Editing an antibody Fv against an acyl carrier protein from Paenibacillus

The target is an acyl carrier protein from Paenibacillus, shown here as a sequence that may be one domain of it.

Target sequence: MELSKENIKQLISNVIEVTGEEGADTPLVIGDDVPLDTLGLDSMSFIRLILAIEQAFGIEFADEALMMENFETVNKIVEHVAKVTMVQPSP

Starting binder, an antibody Fv, heavy chain then light chain: VH: QVQLVQSGAEVKKPGSSVKVSCKASGYTFTESYINWVRQAPGQGLEWMGEIDPENGKTYYNEKFKAKATITADKSTSTAYMELSSLRSEDTAVYYCARVSASGEELDIYWGQGTTVTVSS VL: DIQMTQSPSSLSASVGDRVTITCRASQDILIFLNWYQQKPGKAPKLLIYYADDLSSGVPSRFSGSGSGTDFTFTISSLQPEDIATYFCQQDYIRPLTFGGGTKVEIK

Backbone model:
């Protein structure tokens, strides 16, 4: 998967519960710096999000990087994925 | 010990309704989602929907959105599914299931099922 | 909706045989695939979650593999108590969907 904000937002939308969603593939409108816990991220969905990111990008996060604060927003997630992959995020 | 005990078998006439109960024990009811799944005779499994018992939020399979109403009562640790306007095609076993996660482990515990038979 | 195509629909094998069941998703579900065993008159029982993780108390002869769209369930040495129908199920995107099932019998 190409590293971009749009692709990260799609993974988040698939994992986090959404109210009134029309179809499973309709993404949330997610602000780049909005805390994901305000959108319903909890400990269960956090683990599922980590697994989804690791699988989609073919990476494995170090255990010390697996803290909710490192995955608090879309921007933080993009930063951490870019760091592990050593790839500049696509616009 | 986790238990999901469902209400007994029902025989109903076409056009009537039925409310199936799923009583949970052995865990904190509001910490896990309850799913509803049906299995028609000799058929596979179909997911009908789920509820978060903490806030009552539900998600429905579009196929069953007009047929089923899923609710939960926190005070009795019981989830319910009501089926309306029953037809012979609604004859099936209906299961509730608790889905829980702890760390990277997932567990899914099923109720014993409730047989609903719709006949004239 | 994500369609789950499971094959074969039934199979017959001898005790001690290796049994393989496949499951194909109509779109990418990453690793979010479960395998269930269902014996007649009973509720399904979770055997495998996240494609390859064994549920607690499940014998090690059961295993799963795969990611993306193609998944495999294996019984390494079929036992008499393994007579059942086996289902795959994706839990990535709502609505959650099941494969059509594979009935396993012993010759």
């Amino acid at each position: 998967m190409e590293l971009s904000k749009e692709n990260i937002k799609q993974l988040i939308s698939n994992v986090i519960e959404v109210t009134g969603e029309e179809g499973a593939d309709t993404p949330l409108v997610i602000g780049d710096d909005v805390p994901l816990d305000t959108l319903g991220l909890d400990s269960m969905s956090f683990i599922r999000l980590i697994l989804a990111i690791e699988q989609a990008f073919g990476i494995e996060f170090a255990d010390e990087a697996l803290m909710m604060e490192n995955f608090e927003t879309v921007n933080k997630i993009v930063e951490h994925v870019a760091k592990v992959t050593m790839v500049q995020p696509s616009p | 010990q986790v238990q999901l005990v469902q209400s007994g078998a029902e025989v109903k006439k076409p056009g009537s309704s039925v409310k199936v109960s799923c009583k949970a024990s052995g865990y904190t009811f509001t910490e896990s989602y309850i799913n509803w799944v049906r299995q028609a005779p000799g058929q596979g499994l179909e997911w009908m929907g789920e509820i978060d018992p903490e806030n009552g939020k539900t998600y429905y399979n579009e196929k069953f959105k007009a047929k089923a109403t899923i609710t939960a009562d926190k005070s009795t640790s019981t989830a319910y599914m009501e089926l309306s306007s029953l037809r012979s095609e609604d004859t099936a076993v209906y299961y509730c299931a608790r889905v829980s996660a702890s760390g990277e482990e997932l567990d899914i515990y099923w109720g014993q099922g409730t047989t609903v038979t719709v006949s004239s | 909706d994500i369609q789950m195509t499971q094959s074969p629909s039934s199979l017959s094998a001898s005790v001690g045989d290796r049994v393989t069941i496949t499951c194909r998703a109509s779109q990418d579900i990453l690793i979010f695939l479960n395998w269930y065993q269902q014996k007649p008159g009973k509720a399904p029982k979770l055997l495998i979650y996240y494609a390859d993780d064994l549920s607690s108390g499940v014998p090690s002869r059961f295993s799963g593999s795969g990611s993306g769209t193609d998944f495999t369930f294996t019984i390494s040495s079929l036992q008499p108590e393994d007579i059942a129908t086996y289902f795959c199920q994706q839990d990535y995107i709502r609505p959650l969907t099941f494969g059509g099932g594979t009935k396993v019998e012993i010759k």

Every structure and every binding outcome below comes from a computer prediction, not from a measurement. Residues are numbered sequentially along each chain as shown.

The first variant carries one edit, light-chain Y92F. Y92 sits in CDR-L3, where it packs against the target's N14 and hydrogen-bonds to it. Applied to this binder, Y92F is predicted to be strongly detrimental to binding the target, so the starting design stays the parent. The model finds no reliable placement for F92. Phenylalanine keeps the aromatic ring but has no hydroxyl, so losing the hydrogen bond to N14 is a likely part of the cost.

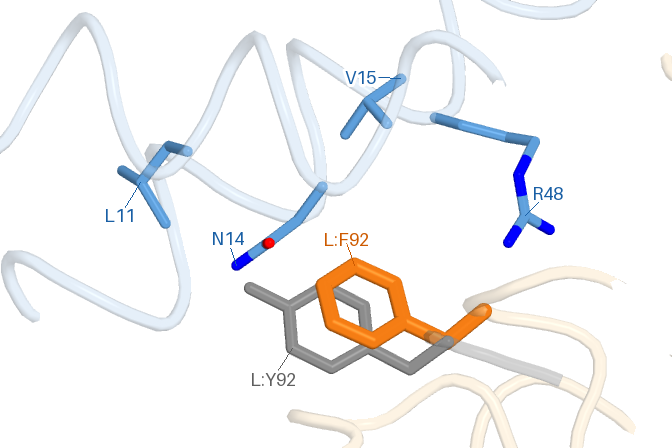
Light-chain Y92F near target residues L11, N14, V15 and R48, with the old side chain in gray, the new one in orange and the target's residues in blue. The close-ups each come from a single predicted structure, whose polar contacts are dashed; a bond that most other predictions lack is treated as absent in the text.

The second variant pairs light-chain Y92F with light-chain L30P. L30, in CDR-L1, packs on the target's A52 and Q55, while Y92 holds N14 as before. With both edits, the binder may well bind the target far less avidly, by this prediction, and the parent is unchanged. Neither new residue is placed with confidence. Since Y92F alone fares just as badly, this pair says little about what proline does at position 30.

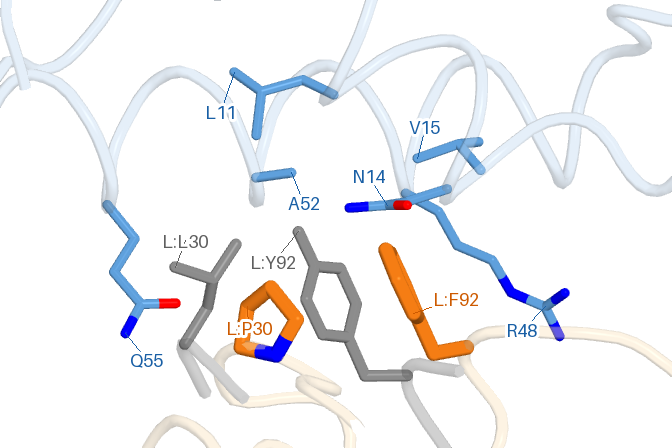
Light-chain L30P and Y92F near target residues L11, N14, V15, R48, A52 and Q55.

Next comes light-chain D91F, also in CDR-L3. D91 meets the target's R48 twice: its backbone hydrogen-bonds to R48, and its acidic side chain forms a salt bridge with it. In the D91F variant, the predicted interaction with the target is greatly weakened, and the starting design remains the parent. No trustworthy pose emerges for F91. The probable reason is charge: phenylalanine cannot form a salt bridge with R48.

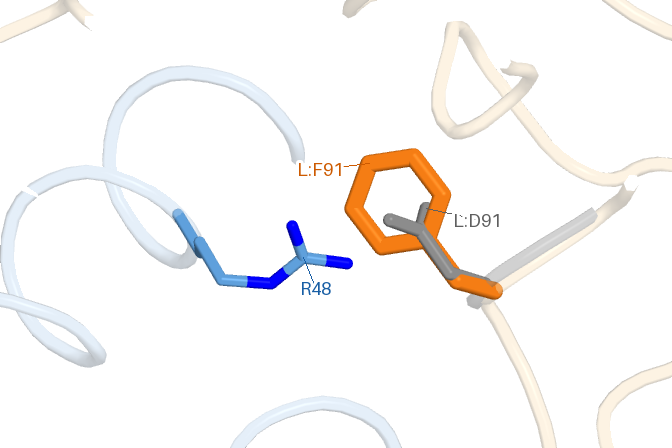
Light-chain D91F near target residue R48, with the variant laid onto the earlier design's pose.

The fourth variant returns to light-chain position 92 with Y92S. The parent's Y92 still packs on N14 and hydrogen-bonds to it. Applied to this binder, Y92S is predicted to be strongly detrimental to binding the target, and the parent stays. The model cannot place S92 with any assurance. Serine has a hydroxyl but no ring, so the loss of tyrosine's bulk against N14 probably matters here.

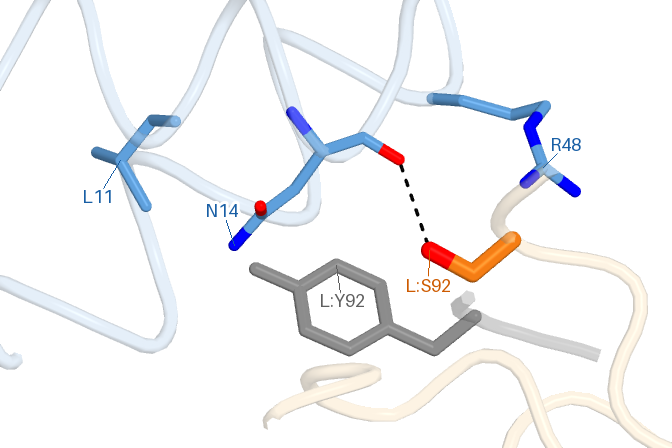
Light-chain Y92S near target residues L11, N14 and R48.

The fifth variant combines heavy-chain A101K with light-chain D91F. A101, in CDR-H3, is a small residue packing on the target's M44; D91 makes its paired contacts with R48. With these two edits, the binder may well bind the target far less avidly, according to the prediction, so the parent is kept. Both new residues lack a dependable position. D91F is just as costly alone, which leaves the effect of lysine at 101 unresolved.

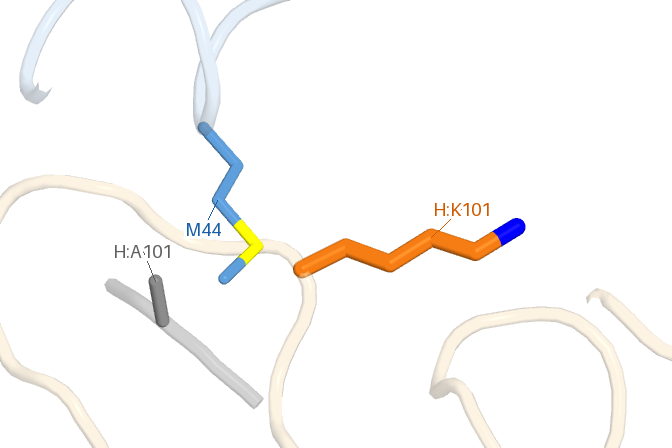
Heavy-chain A101K near target residue M44, with the variant laid onto the earlier design's pose.

The sixth variant makes two edits in CDR-L3, light-chain D91K and R94W. D91 is the salt-bridge partner of R48, and R94 forms a salt bridge of its own with the target's E17. In the D91K and R94W variant, the predicted interaction with the target is greatly weakened, and the starting design is still the parent. Neither K91 nor W94 settles into a credible pose. Lysine would set a positive charge against the positive R48, a likely problem, though the pair does not separate the two edits.

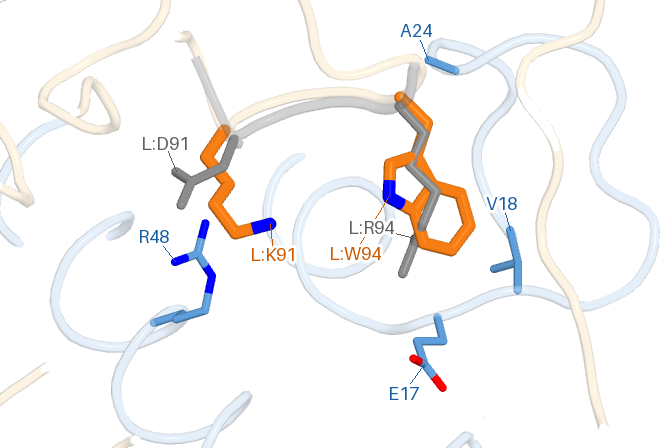
Light-chain D91K and R94W near target residues E17, V18, A24 and R48, with the variant laid onto the earlier design's pose.

The seventh variant turns to the heavy chain with Y59I and A101I. Y59, in CDR-H2, packs on E17 and V18, and its side chain hydrogen-bonds to the backbone of V18. A101 packs on M44. Applied to this binder, the two edits together are predicted to be beneficial for binding the target, and this variant becomes the parent. I59 keeps only the packing on E17, while I101 now packs on M44, I47 and R48. The larger hydrophobic side chain at 101 plausibly helps, but the edits were made together, so neither can claim the gain.

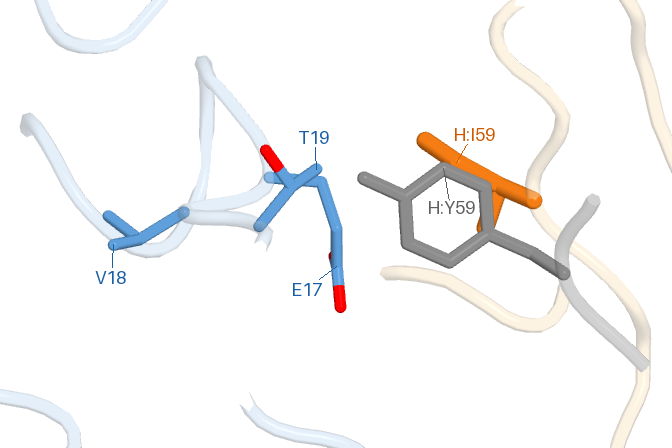
Heavy-chain Y59I near target residues E17, V18 and T19.

Into this new parent goes light-chain I93Y. I93, in CDR-L3 beside Y92, packs on N14. With I93Y, the binder may well bind the target far less avidly, by the prediction, and the parent does not change. Y93 has no confident placement. Tyrosine is bulkier than isoleucine, and one possible reading is that the space beside N14 does not suit the extra size.

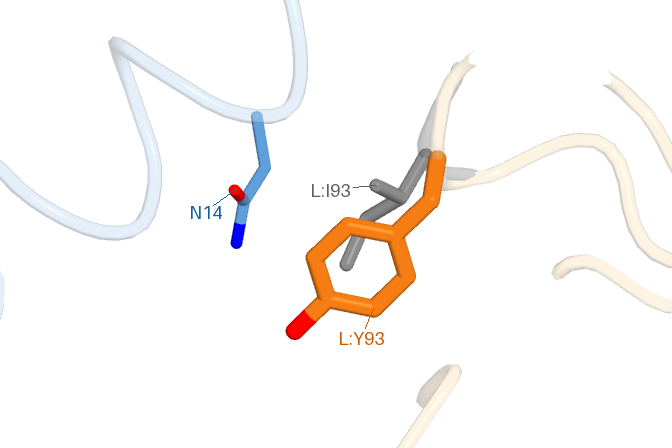
Light-chain I93Y near target residue N14.

The ninth variant carries heavy-chain S100Y. S100 is in CDR-H3, next to I101, and makes only marginal contact with M44. In the S100Y variant, the predicted interaction with the target is strengthened, and the variant becomes the parent. Yet Y100 also shows only a marginal contact with M44, so the listed contacts do not explain the improvement.

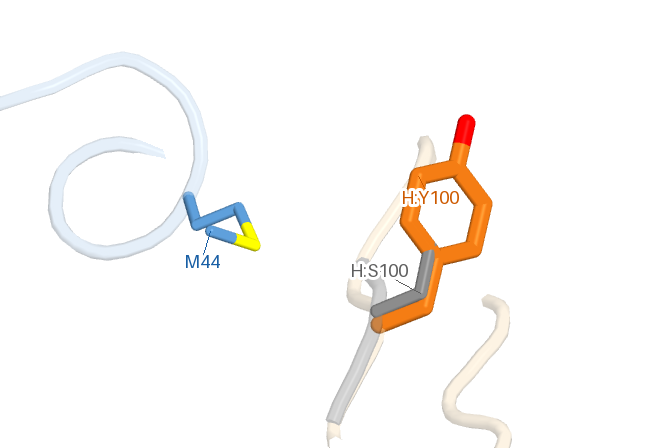
Heavy-chain S100Y near target residue M44.

The tenth variant moves along the same loop with heavy-chain S102K. S102 grazes the target's I47 and does little else. Applied to this binder, S102K is predicted to be detrimental to binding the target, and the parent holds. K102 keeps no steady contact with the target. Elsewhere in CDR-H3, heavy-chain E104 now packs on L51 but also comes close to the target's E54, which has the same negative charge. That repulsion may contribute to the loss.

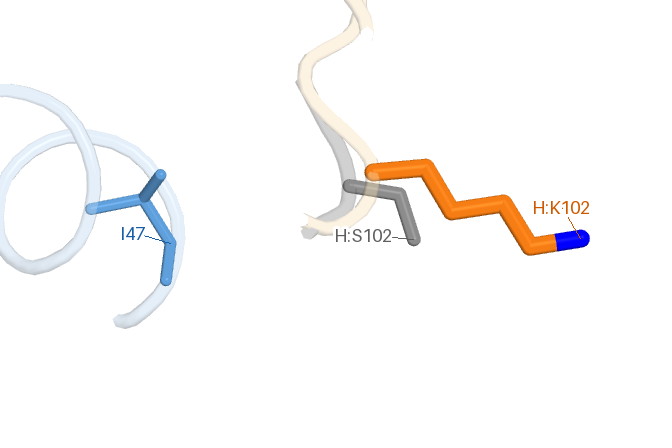
Heavy-chain S102K near target residue I47.

The eleventh variant is heavy-chain D52H, in CDR-H2. The parent's D52 lies near the target's D42, negative charge facing negative charge. With D52H, the binder may well bind the target more avidly, the prediction suggests, and this variant becomes the parent. H52 touches D42 only lightly, so relief from repulsion is a likelier reason than a strong new contact. On the light chain, I31 now packs on L51, Y50 packs on R48, and the R94 side chain hydrogen-bonds to the backbone of V15.

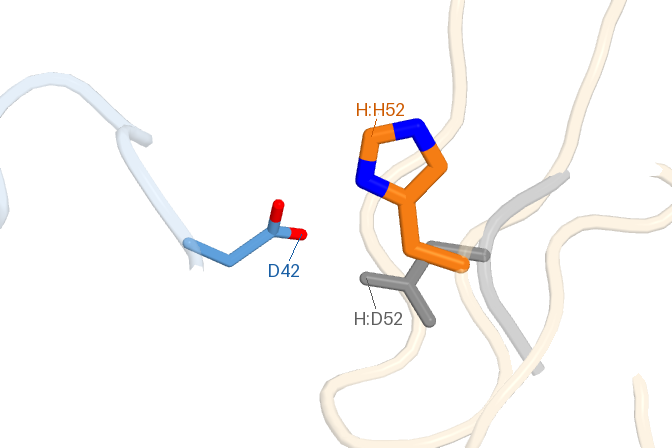
Heavy-chain D52H near target residue D42.

The twelfth variant joins heavy-chain H52Y to heavy-chain I59N. H52 lightly touches D42, and I59 packs on E17. In the H52Y and I59N variant, the predicted interaction with the target is greatly weakened, and the parent stays. Y52 does pack on D42, but N59 hardly reaches E17. The light chain loses Y50's packing on R48 and R94's hydrogen bond to V15, while heavy-chain E104 again sits near E54. Asparagine offers less hydrophobic surface than isoleucine, a possible factor, but the two edits cannot be told apart.

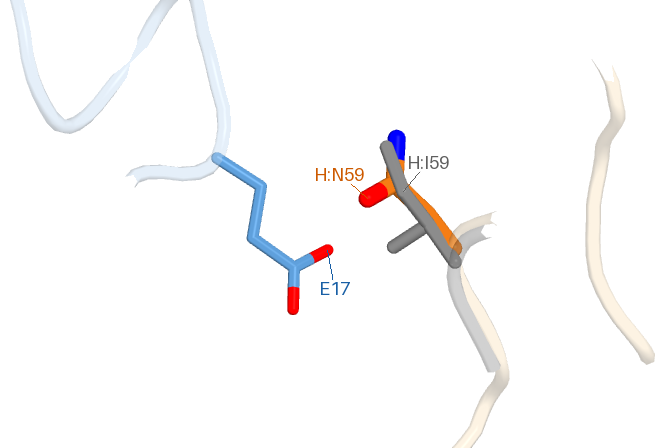
Heavy-chain I59N near target residue E17.

The thirteenth variant pairs heavy-chain Y33H with light-chain I93V. Y33, in CDR-H1, packs on D42 and M44 and hydrogen-bonds to D42; I93 packs on N14. Applied to this binder, the pair is predicted to be strongly detrimental to binding the target, and the parent is retained. V93 still packs on N14, but H33 gives up D42 and M44 for a hydrogen bond to E17. The light-chain contacts I31 to L51, Y50 to R48 and R94 to V15 also disappear. The lost packing at 33 is a reasonable suspect, though the pairing prevents a firm assignment.

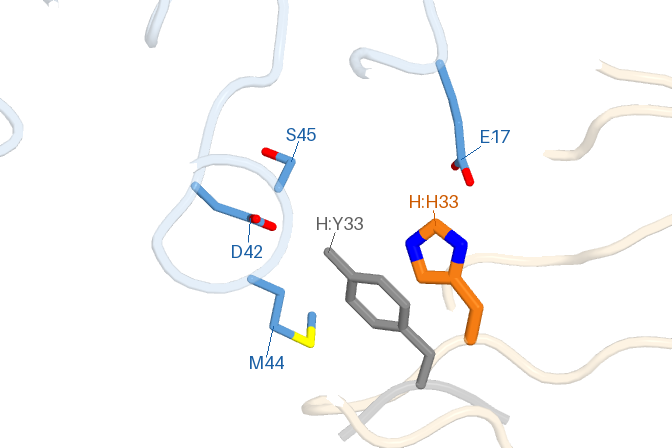
Heavy-chain Y33H near target residues E17, D42, M44 and S45.

The fourteenth variant is light-chain F32Q, in CDR-L1. F32 packs its ring on R48, L51 and A52. With F32Q, the binder may well bind the target far less avidly, by the prediction, and the parent is unchanged. Q32 cannot be placed with confidence. A polar, non-aromatic side chain is probably a poor substitute beside the hydrophobic L51 and A52.

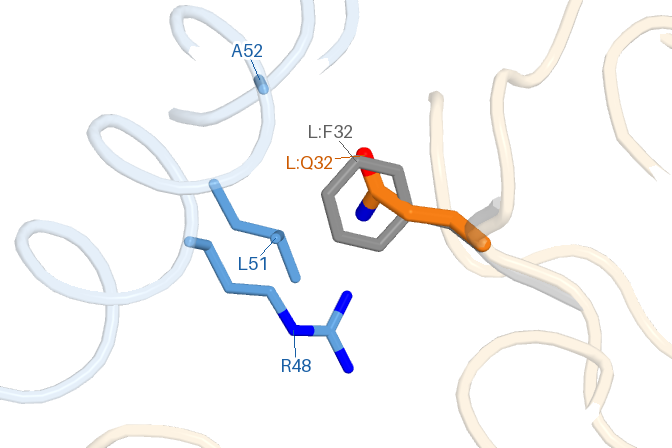
Light-chain F32Q near target residues R48, L51 and A52, with the variant laid onto the earlier design's pose.

The fifteenth variant tries light-chain Y92F again, now in the improved parent, where Y92 still packs on N14 and hydrogen-bonds to it. In the Y92F variant, the predicted interaction with the target is weakened, though less severely than when the same edit was made in the starting design. The parent stays. This time F92 has a pose, packing on L11 instead of N14. R94's hydrogen bond shifts from the backbone of V15 to that of N14, and L30 and I93 lose their packing on A52 and N14. The missing hydroxyl again offers a likely reason.

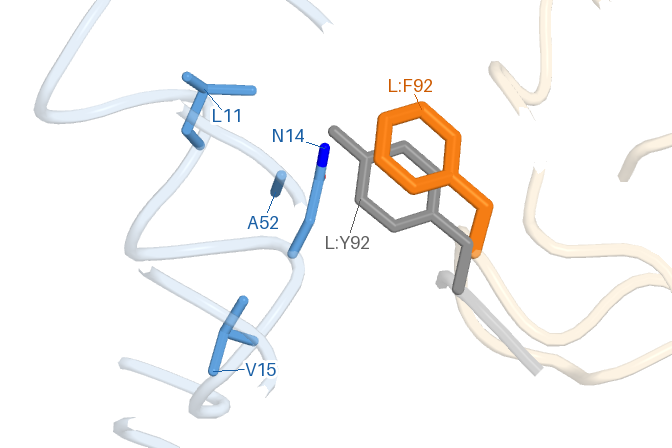
Light-chain Y92F near target residues L11, N14, V15 and A52.

The sixteenth variant puts an acid at the same place, light-chain Y92D, against the same N14 contacts. Applied to this binder, Y92D is predicted to be strongly detrimental to binding the target, and the parent stands. D92 finds no convincing pose. Aspartate is polar but small and without a ring, so it probably cannot replace tyrosine's packing.

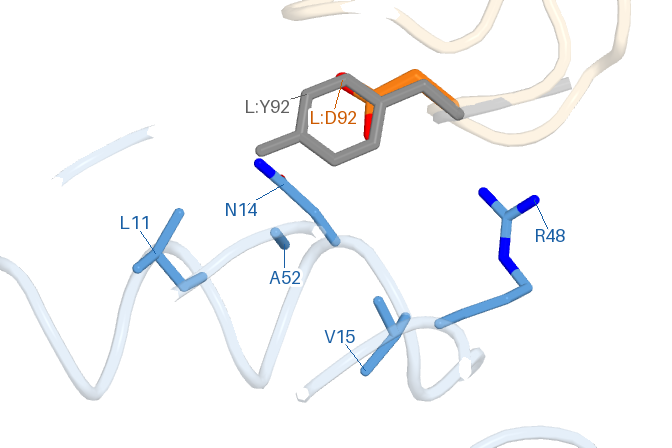
Light-chain Y92D near target residues L11, N14, V15, R48 and A52.

The overall best is therefore the D52H variant, which carries four heavy-chain edits: D52H, Y59I, S100Y and A101I. It is predicted to bind far better than the starting design, through a confidently modelled interface in which Y100 now packs on M44.

Final design, heavy chain then light chain: VH: QVQLVQSGAEVKKPGSSVKVSCKASGYTFTESYINWVRQAPGQGLEWMGEIHPENGKTIYNEKFKAKATITADKSTSTAYMELSSLRSEDTAVYYCARVYISGEELDIYWGQGTTVTVSS VL: DIQMTQSPSSLSASVGDRVTITCRASQDILIFLNWYQQKPGKAPKLLIYYADDLSSGVPSRFSGSGSGTDFTFTISSLQPEDIATYFCQQDYIRPLTFGGGTKVEIK

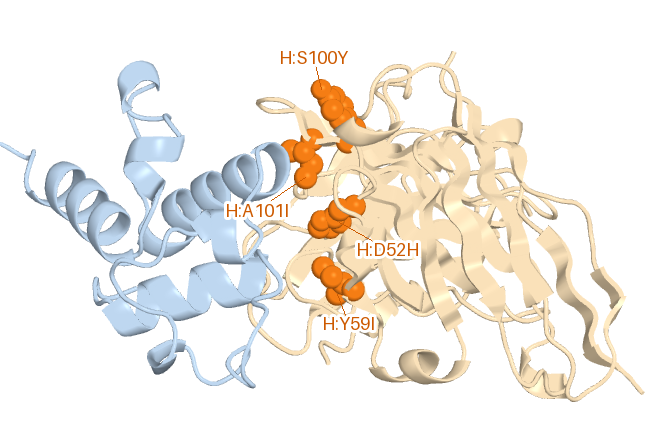
The whole final complex, with the target in pale blue, the binder in pale orange and the side chains that differ from the start as orange spheres.

What the predictions favor for this target is a light chain that holds the helix residues N14, R48, L51 and A52, and a heavy chain that covers M44 and I47. Light-chain 92 wants tyrosine, with both ring and hydroxyl: phenylalanine, serine and aspartate all do worse. Light-chain 91 wants an acid to pair with R48; phenylalanine fails there alone, and lysine fails in a pair. Light-chain 32 favors an aromatic over glutamine, and 93 favors isoleucine over tyrosine, with valine untested on its own. On the heavy chain, hydrophobic side chains at 59 and 101 look favorable, but they were introduced together. Tyrosine at 100 helps for reasons the contacts leave unclear, and tyrosine at 33 is probably worth keeping. The main things to avoid are a negative charge at heavy-chain 52, close to D42, and lysine at heavy-chain 102. The roles of light-chain 30 and 94 remain open, since each was changed only alongside another edit.